Designing an antibody Fv against a Methylobacterium PilZ domain

The binder covers a loop near the N-terminus of a PilZ domain-containing protein from an unclassified Methylobacterium, along with parts of the neighbouring strands. This surface is rich in arginine and lysine, with a few hydrophobic side chains among them.

Target sequence: MTERRNLPRKRVLKAAKIIFSHGGSVMDCTVRNVSNAGAKLTLPSSVGVPETFTLVIEADGTQHACKLIRRESEAVGVQFVSSLT

Starting Fv: VH: DVQLQESGPSLVKPSQTLSLTCSVTGDLVSSDFWSWIRKFPGNRLEYMGYVNDGGNTEYNPSLKSRISITRDTSKNQYYLDLNSVTTEDTATYYCANDDLDYWGQGTLVTVSA VL: DIVLTQSPATLSVTPGNSVSLSCRASQSVGISVHWYQQKSHESPRLLIKAAKILNSGIPSRFSGSGSGTDFTLSINSVETEDFGMYFCQQIDDGKDTFGGGTKLEIK

Predicted structure:
């Protein structure tokens, strides 16, 4: 039962964009690990990353609605909010 | 800063299991991804696999039948077991963090009869 | 398996000159390439992350470029401490591969 809820995080290195303010603001980031439930993103500074945003993975255009759950100086952890578009 | 140190035997006989320990200080093994990498004679590097922050693993497909990476969060260590070794497994073995910006010093393991 | 081909295998240079090292992937890897330096009797040292991001503490004479299949590490005005082996790596969730390396040596 629980195994399907918490699919393992996979080690990746993918270019992505953090998009917020109704598409008016964009920050570049790198996805360092990802699962069906969330990701770790790295960027030069986490200052200015909002509590909610859209993550767009550049290679395939995959989009995730994200909630910020952890902030470090050069990284953020996010939860994917698939039910709230 | 994160520091990693490999430990284990320097000589292993063919068909035995090669077992190494990586001791981590400056970070929690439970909070990151941790890798094993090896360097063969002749300067060829091979990524072996990782254990993630949840204790799940991914392995190099060429090693998948023989490799196991585990961890002990109470000792802040993670481990490499490589079964059924041959002389072609002679290499310097490194542990490293997720970003591969912190590496252990490396430990040479020779597989010889 | 994604094969990374590094060229040249050996590069002889007089300190003060600039060099470029090539890493070519057998298929597209996007920006998923790291570059490392390894000197004799030392562990690898991460230089460049994600094709072009300079790692903390690495001198600005190092730079990386490229995406997809062709990647370049550039060293502007090589210094004597820069001699050693250079490796590229593609990151692929445990299926990572390294290039065969380029040896940078004094001319």
């Amino acid at each position: 039962m629980t195994e399907r809820r918490n699919l393992p995080r996979k080690r990746v290195l993918k270019a992505a964009k953090i998009i917020f303010s109704h598409g008016g603001s964009v920050m570049d980031c790198t996805v360092r690990n990802v699962s069906n439930a969330g990701a770790k993103l790295t960027l030069p500074s986490s200052v200015g990353v909002p509590e909610t945003f859209t993550l767009v993975i550049e290679a395939d255009g995959t989009q995730h609605a994200c909630k910020l759950i952890r902030r470090e100086s050069e990284a953020v952890g996010v939860q994917f909010v698939s039910s709230l578009t | 800063d994160v520091q990693l140190q490999e430990s284990g035997p320097s000589l292993v006989k063919p068909s035995q299991t090669l077992s190494l320990t990586c001791s981590v200080t400056g970070d929690l093994v439970s909070s990151d991804f941790w890798s094993w990498i090896r360097k063969f004679p002749g300067n060829r590097l091979e990524y072996m696999g990782y254990v993630n922050d949840g204790g799940n693993t991914e392995y190099n497909p060429s090693l998948k039948s023989r490799i196991s990476i585990t961890r002990d969060t109470s000792k802040n260590q993670y481990y490499l077991d490589l079964n059924s070794v041959t002389t072609e497994d002679t290499a310097t073995y490194y542990c490293a963090n997720d970003d591969l910006d912190y590496w252990g010093q490396g430990t040479l393991v020779t597989v010889s009869a | 398996d994604i094969v990374l081909t590094q060229s040249p295998a050996t590069l002889s240079v007089t300190p003060g000159n600039s060099v470029s090292l090539s890493c070519r992937a057998s298929q597209s890897v996007g920006i998923s390439v790291h570059w490392y330096q390894q000197k004799s009797h030392e562990s690898p040292r991460l230089l460049i992350k994600a094709a072009k991001i300079l790692n903390s503490g690495i001198p600005s004479r190092f730079s990386g470029s490229g995406s997809g299949t062709d990647f370049t590490l550039s060293i502007n005005s090589v210094e004597t401490e820069d001699f050693g082996m250079y490796f590229c790596q593609q990151i692929d969730d445990g299926k990572d591969t390294f290039g065969g390396g380029t040896k940078l040596e004094i001319k």

All structures and effects on binding here are computed, not measured. Numbering is sequential along each chain. Binder residues are marked VH or VL, and the rest belong to the target. Each variant is built on and compared with the baseline, the best design so far.

Would swapping the baseline for a variant with VL S32L and VL D93L improve our hit? Prediction: No, a large setback. In the baseline, VL S32 in CDR-L1 hydrogen-bonds to the backbone of target L13, and VL D93 in CDR-L3 to that of R11. Leucine side chains can do neither, but the variant has no reliable pose, so the cause is uncertain.

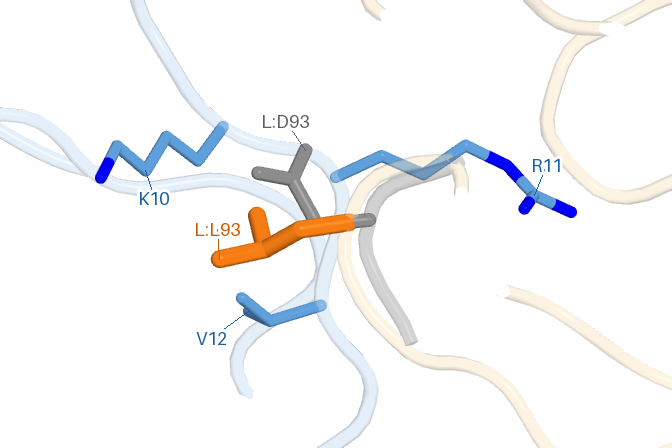
VL D93L, laid onto the earlier design's pose near target K10, R11 and V12, with the old side chain gray, the new one orange and target residues blue. Only one of the repeated predictions is pictured each time, with dashes for its possible hydrogen bonds; the text goes by what most predictions agree on, which may be fewer bonds.

What do VH Y50V and VL D93E do to predicted affinity? Prediction: They lower it. Valine at VH 50, in CDR-H2, still touches target R11 but loses the tyrosine's hydrogen bond to its backbone. VL E93 keeps its main-chain bond to R11 and loses the side-chain one. VH D98 also loses its backbone bond to R11, and a new bond from VH Y47 apparently cannot compensate. Either substitution could be responsible.

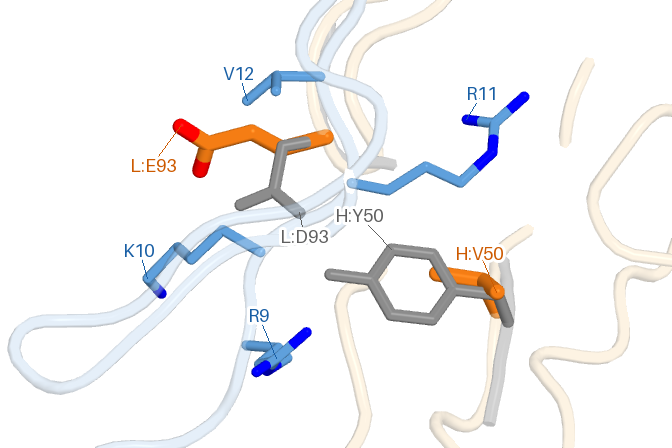
VL D93E and VH Y50V beside target R9, K10, R11 and V12.

Is VL I31L with VL I91F an upgrade for binding? Prediction: No, it is a large downgrade. VL I31 in CDR-L1 rests on target A15, and VL I91 in CDR-L3 on V12 and L13. Both replacements are hydrophobic, so shape may be the trouble, perhaps the bulky ring. With no dependable pose, that remains a guess.

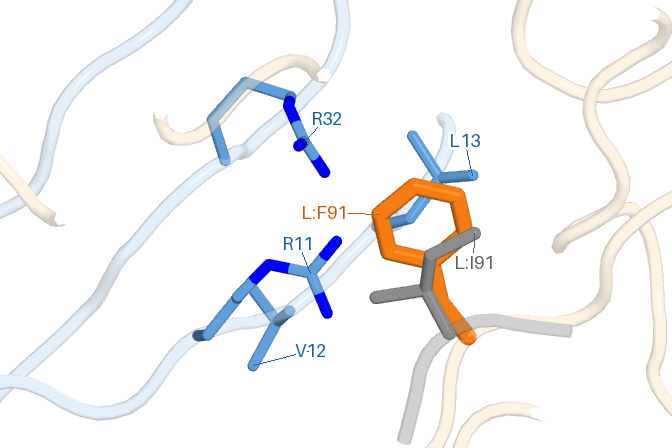
VL I91F with target R11, V12, L13 and R32.

Would VH D98N with VL S32A improve our hit? Prediction: No, it is a lateral change. In CDR-H3, VH N98 trades a salt bridge to target R11 for hydrogen bonds spread over R11, R32 and N33. VL A32 still touches L13 without bonding to its backbone. Elsewhere VH E58 pairs with K10, while VL I91 leaves V12. Gains and losses seem to cancel.

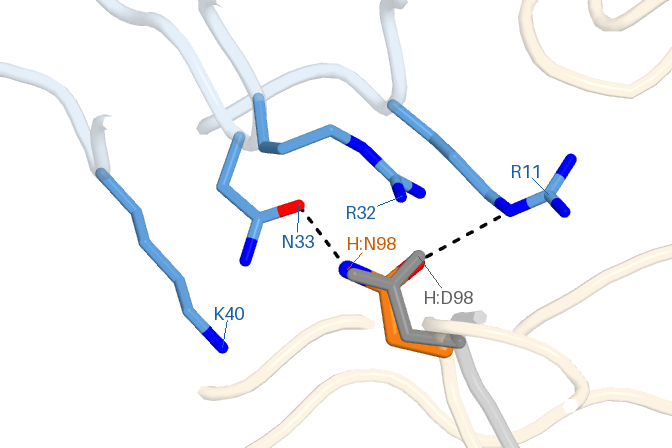
VH D98N among target R11, R32, N33 and K40.

What happens to predicted affinity with VL S32E and VL V33I? Prediction: It falls. VL E32 forms a salt bridge with target K14 but gives up the hydrogen bond to L13, and VL I91 shifts from V12 toward R11. VL 33 only grazes L13 either way. The previous variant lost the same bond without net harm, so added bulk in CDR-L1 may matter more.

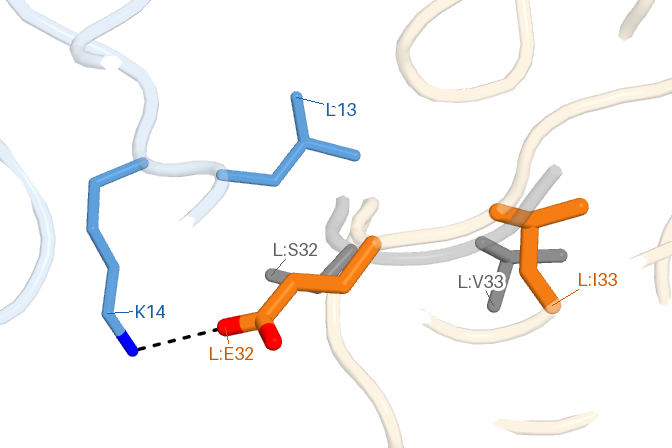
VL S32E and VL V33I near target L13 and K14.

Is VL H34E an upgrade for binding? Prediction: Yes, it is an upgrade. The glutamate, at the end of CDR-L1, keeps the histidine's contact with target L13 and adds a salt bridge to R32. VH D98 also gains one with K40, and VL I91 reaches R11. Adding a complementary charge while preserving packing probably explains the gain. VL H34E joins the baseline.

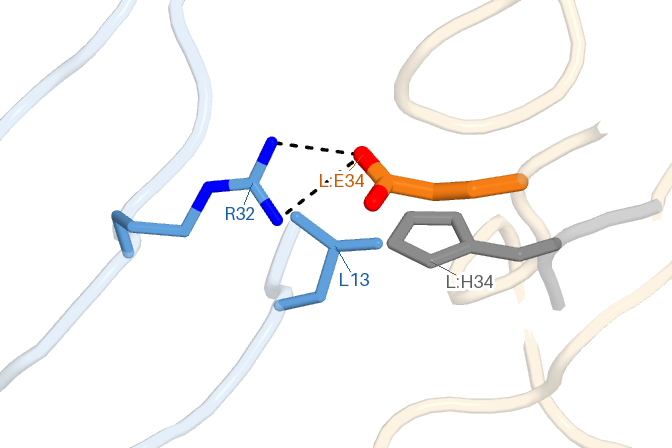
VL H34E with target L13 and R32.

Would moving to VH F33Q improve our hit? Prediction: No, a setback. The CDR-H1 phenylalanine lies against target R9, K10, R11 and N33, whereas glutamine touches only N33. VH Y50 replaces VH N52 in bonding to the R9 backbone, and the bridge from VH D98 to K40 disappears. A flat ring likely suits the long stems of these basic side chains better than a flexible amide.

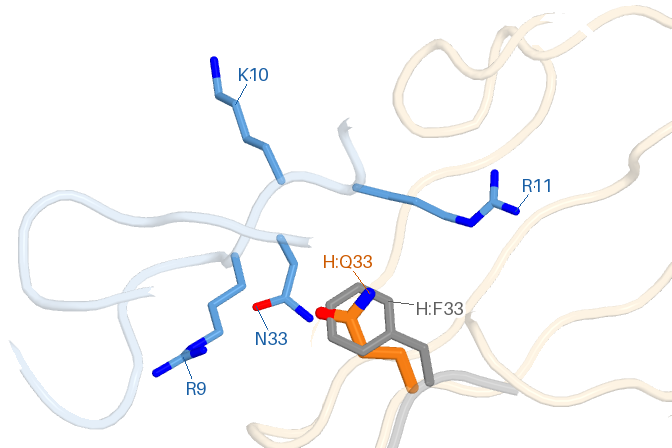
VH F33Q with target R9, K10, R11 and N33.

What do VH N52D and VH D98L do to predicted affinity? Prediction: They lower it. VH D52 in CDR-H2 keeps the hydrogen bond to the backbone of target R9. VH L98 packs against R11 and R32 but forfeits the aspartate's salt bridges to R11 and K40 and its bond to N33. A nonpolar group amid these charges is the likelier cause, though it is not tested alone.

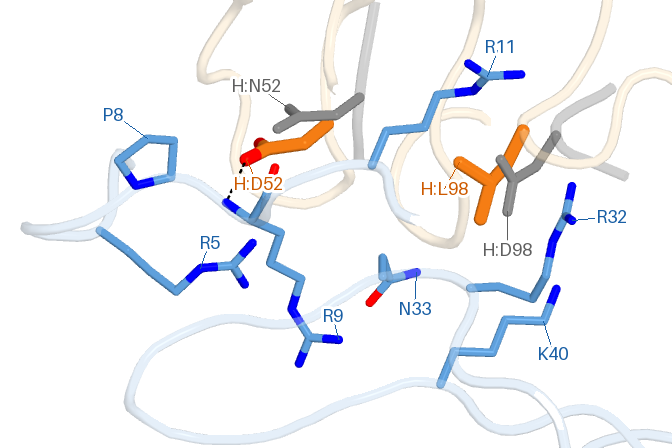
VH D98L and VH N52D with target R5, P8, R9, R11, R32, N33 and K40.

Is VL I53V with VL D93R an upgrade for binding? Prediction: No, it is a downgrade. Shortening VL 53 in CDR-L2 removes a faint contact with target T30. VL R93 retains the K10 contact and the main-chain bond to R11, but loses the side-chain bond. It also brings a long, positive group beside those basic residues, which plausibly costs something.

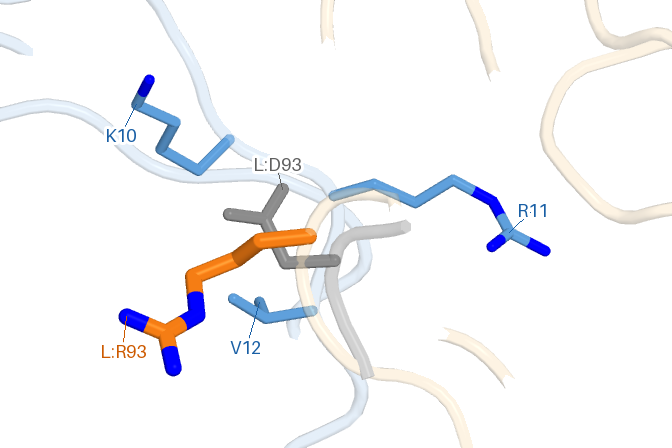
VL D93R beside target K10, R11 and V12.

Would VH N56D with VL N55Q improve our hit? Prediction: No, a setback. VH 56 in CDR-H2 rests on target P8 before and after, so its new charge finds no partner. VL 55 in CDR-L2 has no lasting target contact in either form. VH D98 exchanges its K40 salt bridge for a backbone bond to R32, but the contacts offer no clear explanation.

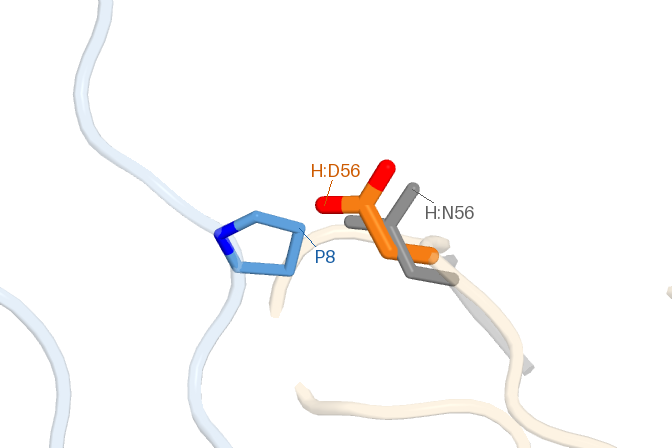
VH N56D beside target P8.

What does VH D98E do to predicted affinity? Prediction: It raises it. Glutamate keeps the backbone bond to target R11, the hydrogen bond to N33 and the bridge to K40. It gives up the R11 salt bridge and now lies against R32. The extra methylene may seat the acid more comfortably among these residues. VH D98E is carried forward.

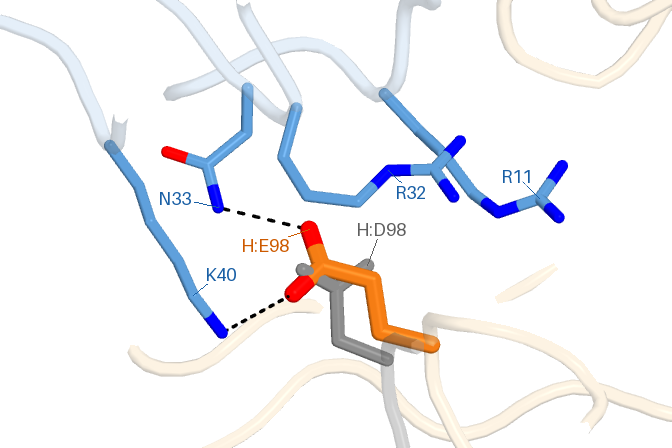
VH D98E among target R11, R32, N33 and K40.

Is VL D93S an upgrade for binding? Prediction: No, it is a sideways move. Serine keeps only the main-chain bond to target R11, while VH E58 picks up a salt bridge to K10. The aspartate's side-chain bond therefore looks dispensable. If this position contributed to the earlier setbacks, larger side chains are a better explanation than that lost bond.

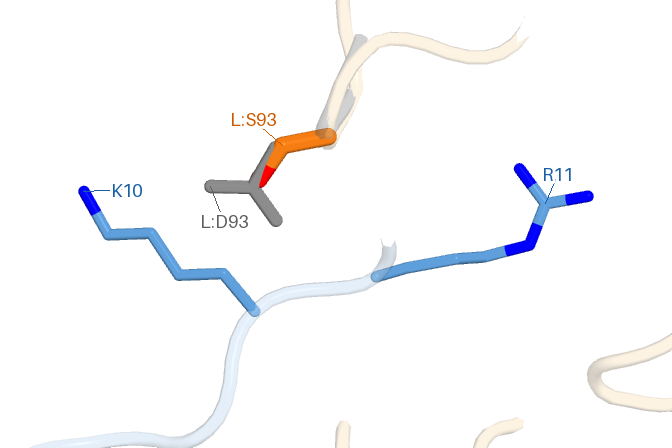
VL D93S beside target K10 and R11.

Would swapping in VH F33Y improve our hit? Prediction: No, a large setback. Tyrosine gains a hydrogen bond to the backbone of target R9 but loses contact with K10. Meanwhile VH N52 loses its bond to the R9 backbone, and VH Y50 its bond to that of R11. The added hydroxyl seems to disrupt the way CDR-H2 holds the loop.

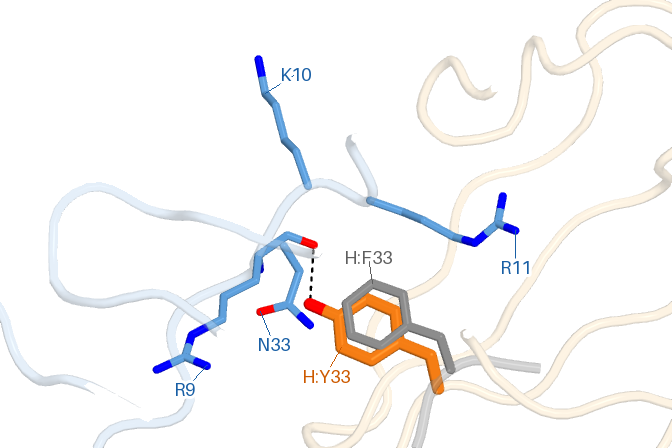
VH F33Y with target R9, K10, R11 and N33.

What do VH N52D and VL S32A do to predicted affinity? Prediction: They raise it. VH D52 keeps its bond to the backbone of target R9, while VL A32 loses its bond to L13 and only brushes that residue. Around them, VH Y50 bonds to the R9 backbone, VH N56 bonds to the N6 backbone, and VH E98 bridges to R32. Extra negative charge may settle the basic loop, but neither substitution is tested alone. Both join the baseline.

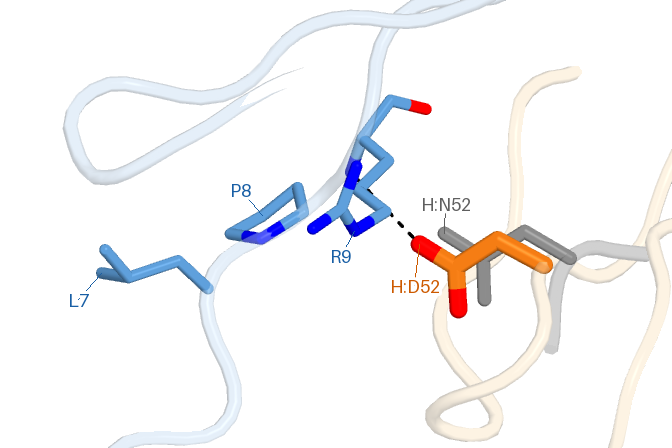
VH N52D near target L7, P8 and R9.

Is VH S35Q with VH D99S an upgrade for binding? Prediction: No, it is a large downgrade. VH Q35 in CDR-H1 presses against target R11, which the serine only skimmed. VH S99 in CDR-H3 loses the aspartate's salt bridge to R32. Crowding, the missing charge or both could be responsible.

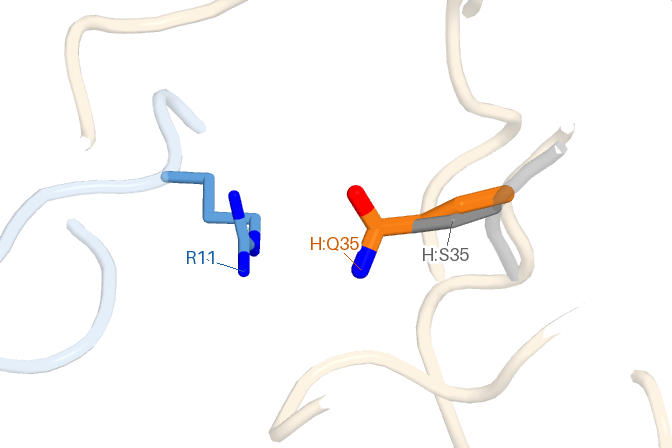
VH S35Q beside target R11.

The best design overall carries VH N52D, VH D98E, VL S32A and VL H34E. It has a confidently modelled interface and is predicted to bind far better than the start.

Final Fv: VH: DVQLQESGPSLVKPSQTLSLTCSVTGDLVSSDFWSWIRKFPGNRLEYMGYVDDGGNTEYNPSLKSRISITRDTSKNQYYLDLNSVTTEDTATYYCANEDLDYWGQGTLVTVSA VL: DIVLTQSPATLSVTPGNSVSLSCRASQSVGIAVEWYQQKSHESPRLLIKAAKILNSGIPSRFSGSGSGTDFTLSINSVETEDFGMYFCQQIDDGKDTFGGGTKLEIK

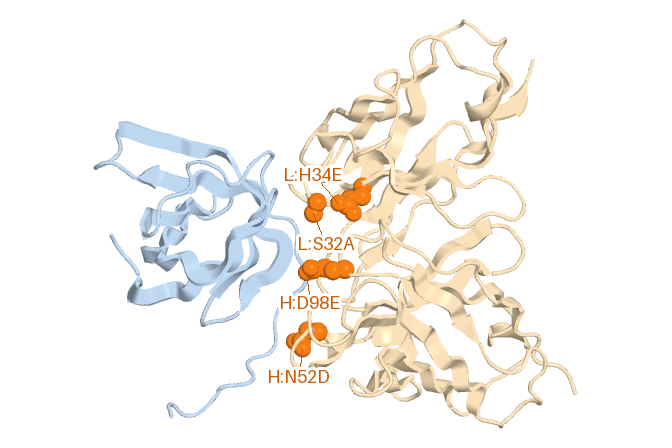
The final complex, with the target pale blue, the binder pale orange and side chains that differ from the start as orange spheres.

The predictions favor well-placed acids against this basic surface. In the final model, VH E98 pairs with target R32 and K40, VH D99 with R32, VH D53 with R9 and VL D96 with R11. Glutamate is also favored at VL 34, although it ends up touching L13 without its earlier salt bridge.

They also favor holding the target's loop by its backbone, through VH Y50, VH D52, VH N56 and VL 93. Phenylalanine at VH 33 and the tyrosines at VH 47 and VH 50 flank R11, while the isoleucines at VL 31 and VL 91 cover the stretch from V12 to A15. Small residues appear to suit VL 32 and VL 93.

Glutamine and tyrosine are disfavored at VH 33. Paired substitutions suggest, less firmly, avoiding a nonpolar VH 98, an uncharged VH 99, and added bulk at VH 35, VL 32, VL 91 or VL 93. A new salt bridge or hydrogen bond is not enough by itself, and seems to help most when the surrounding contacts survive.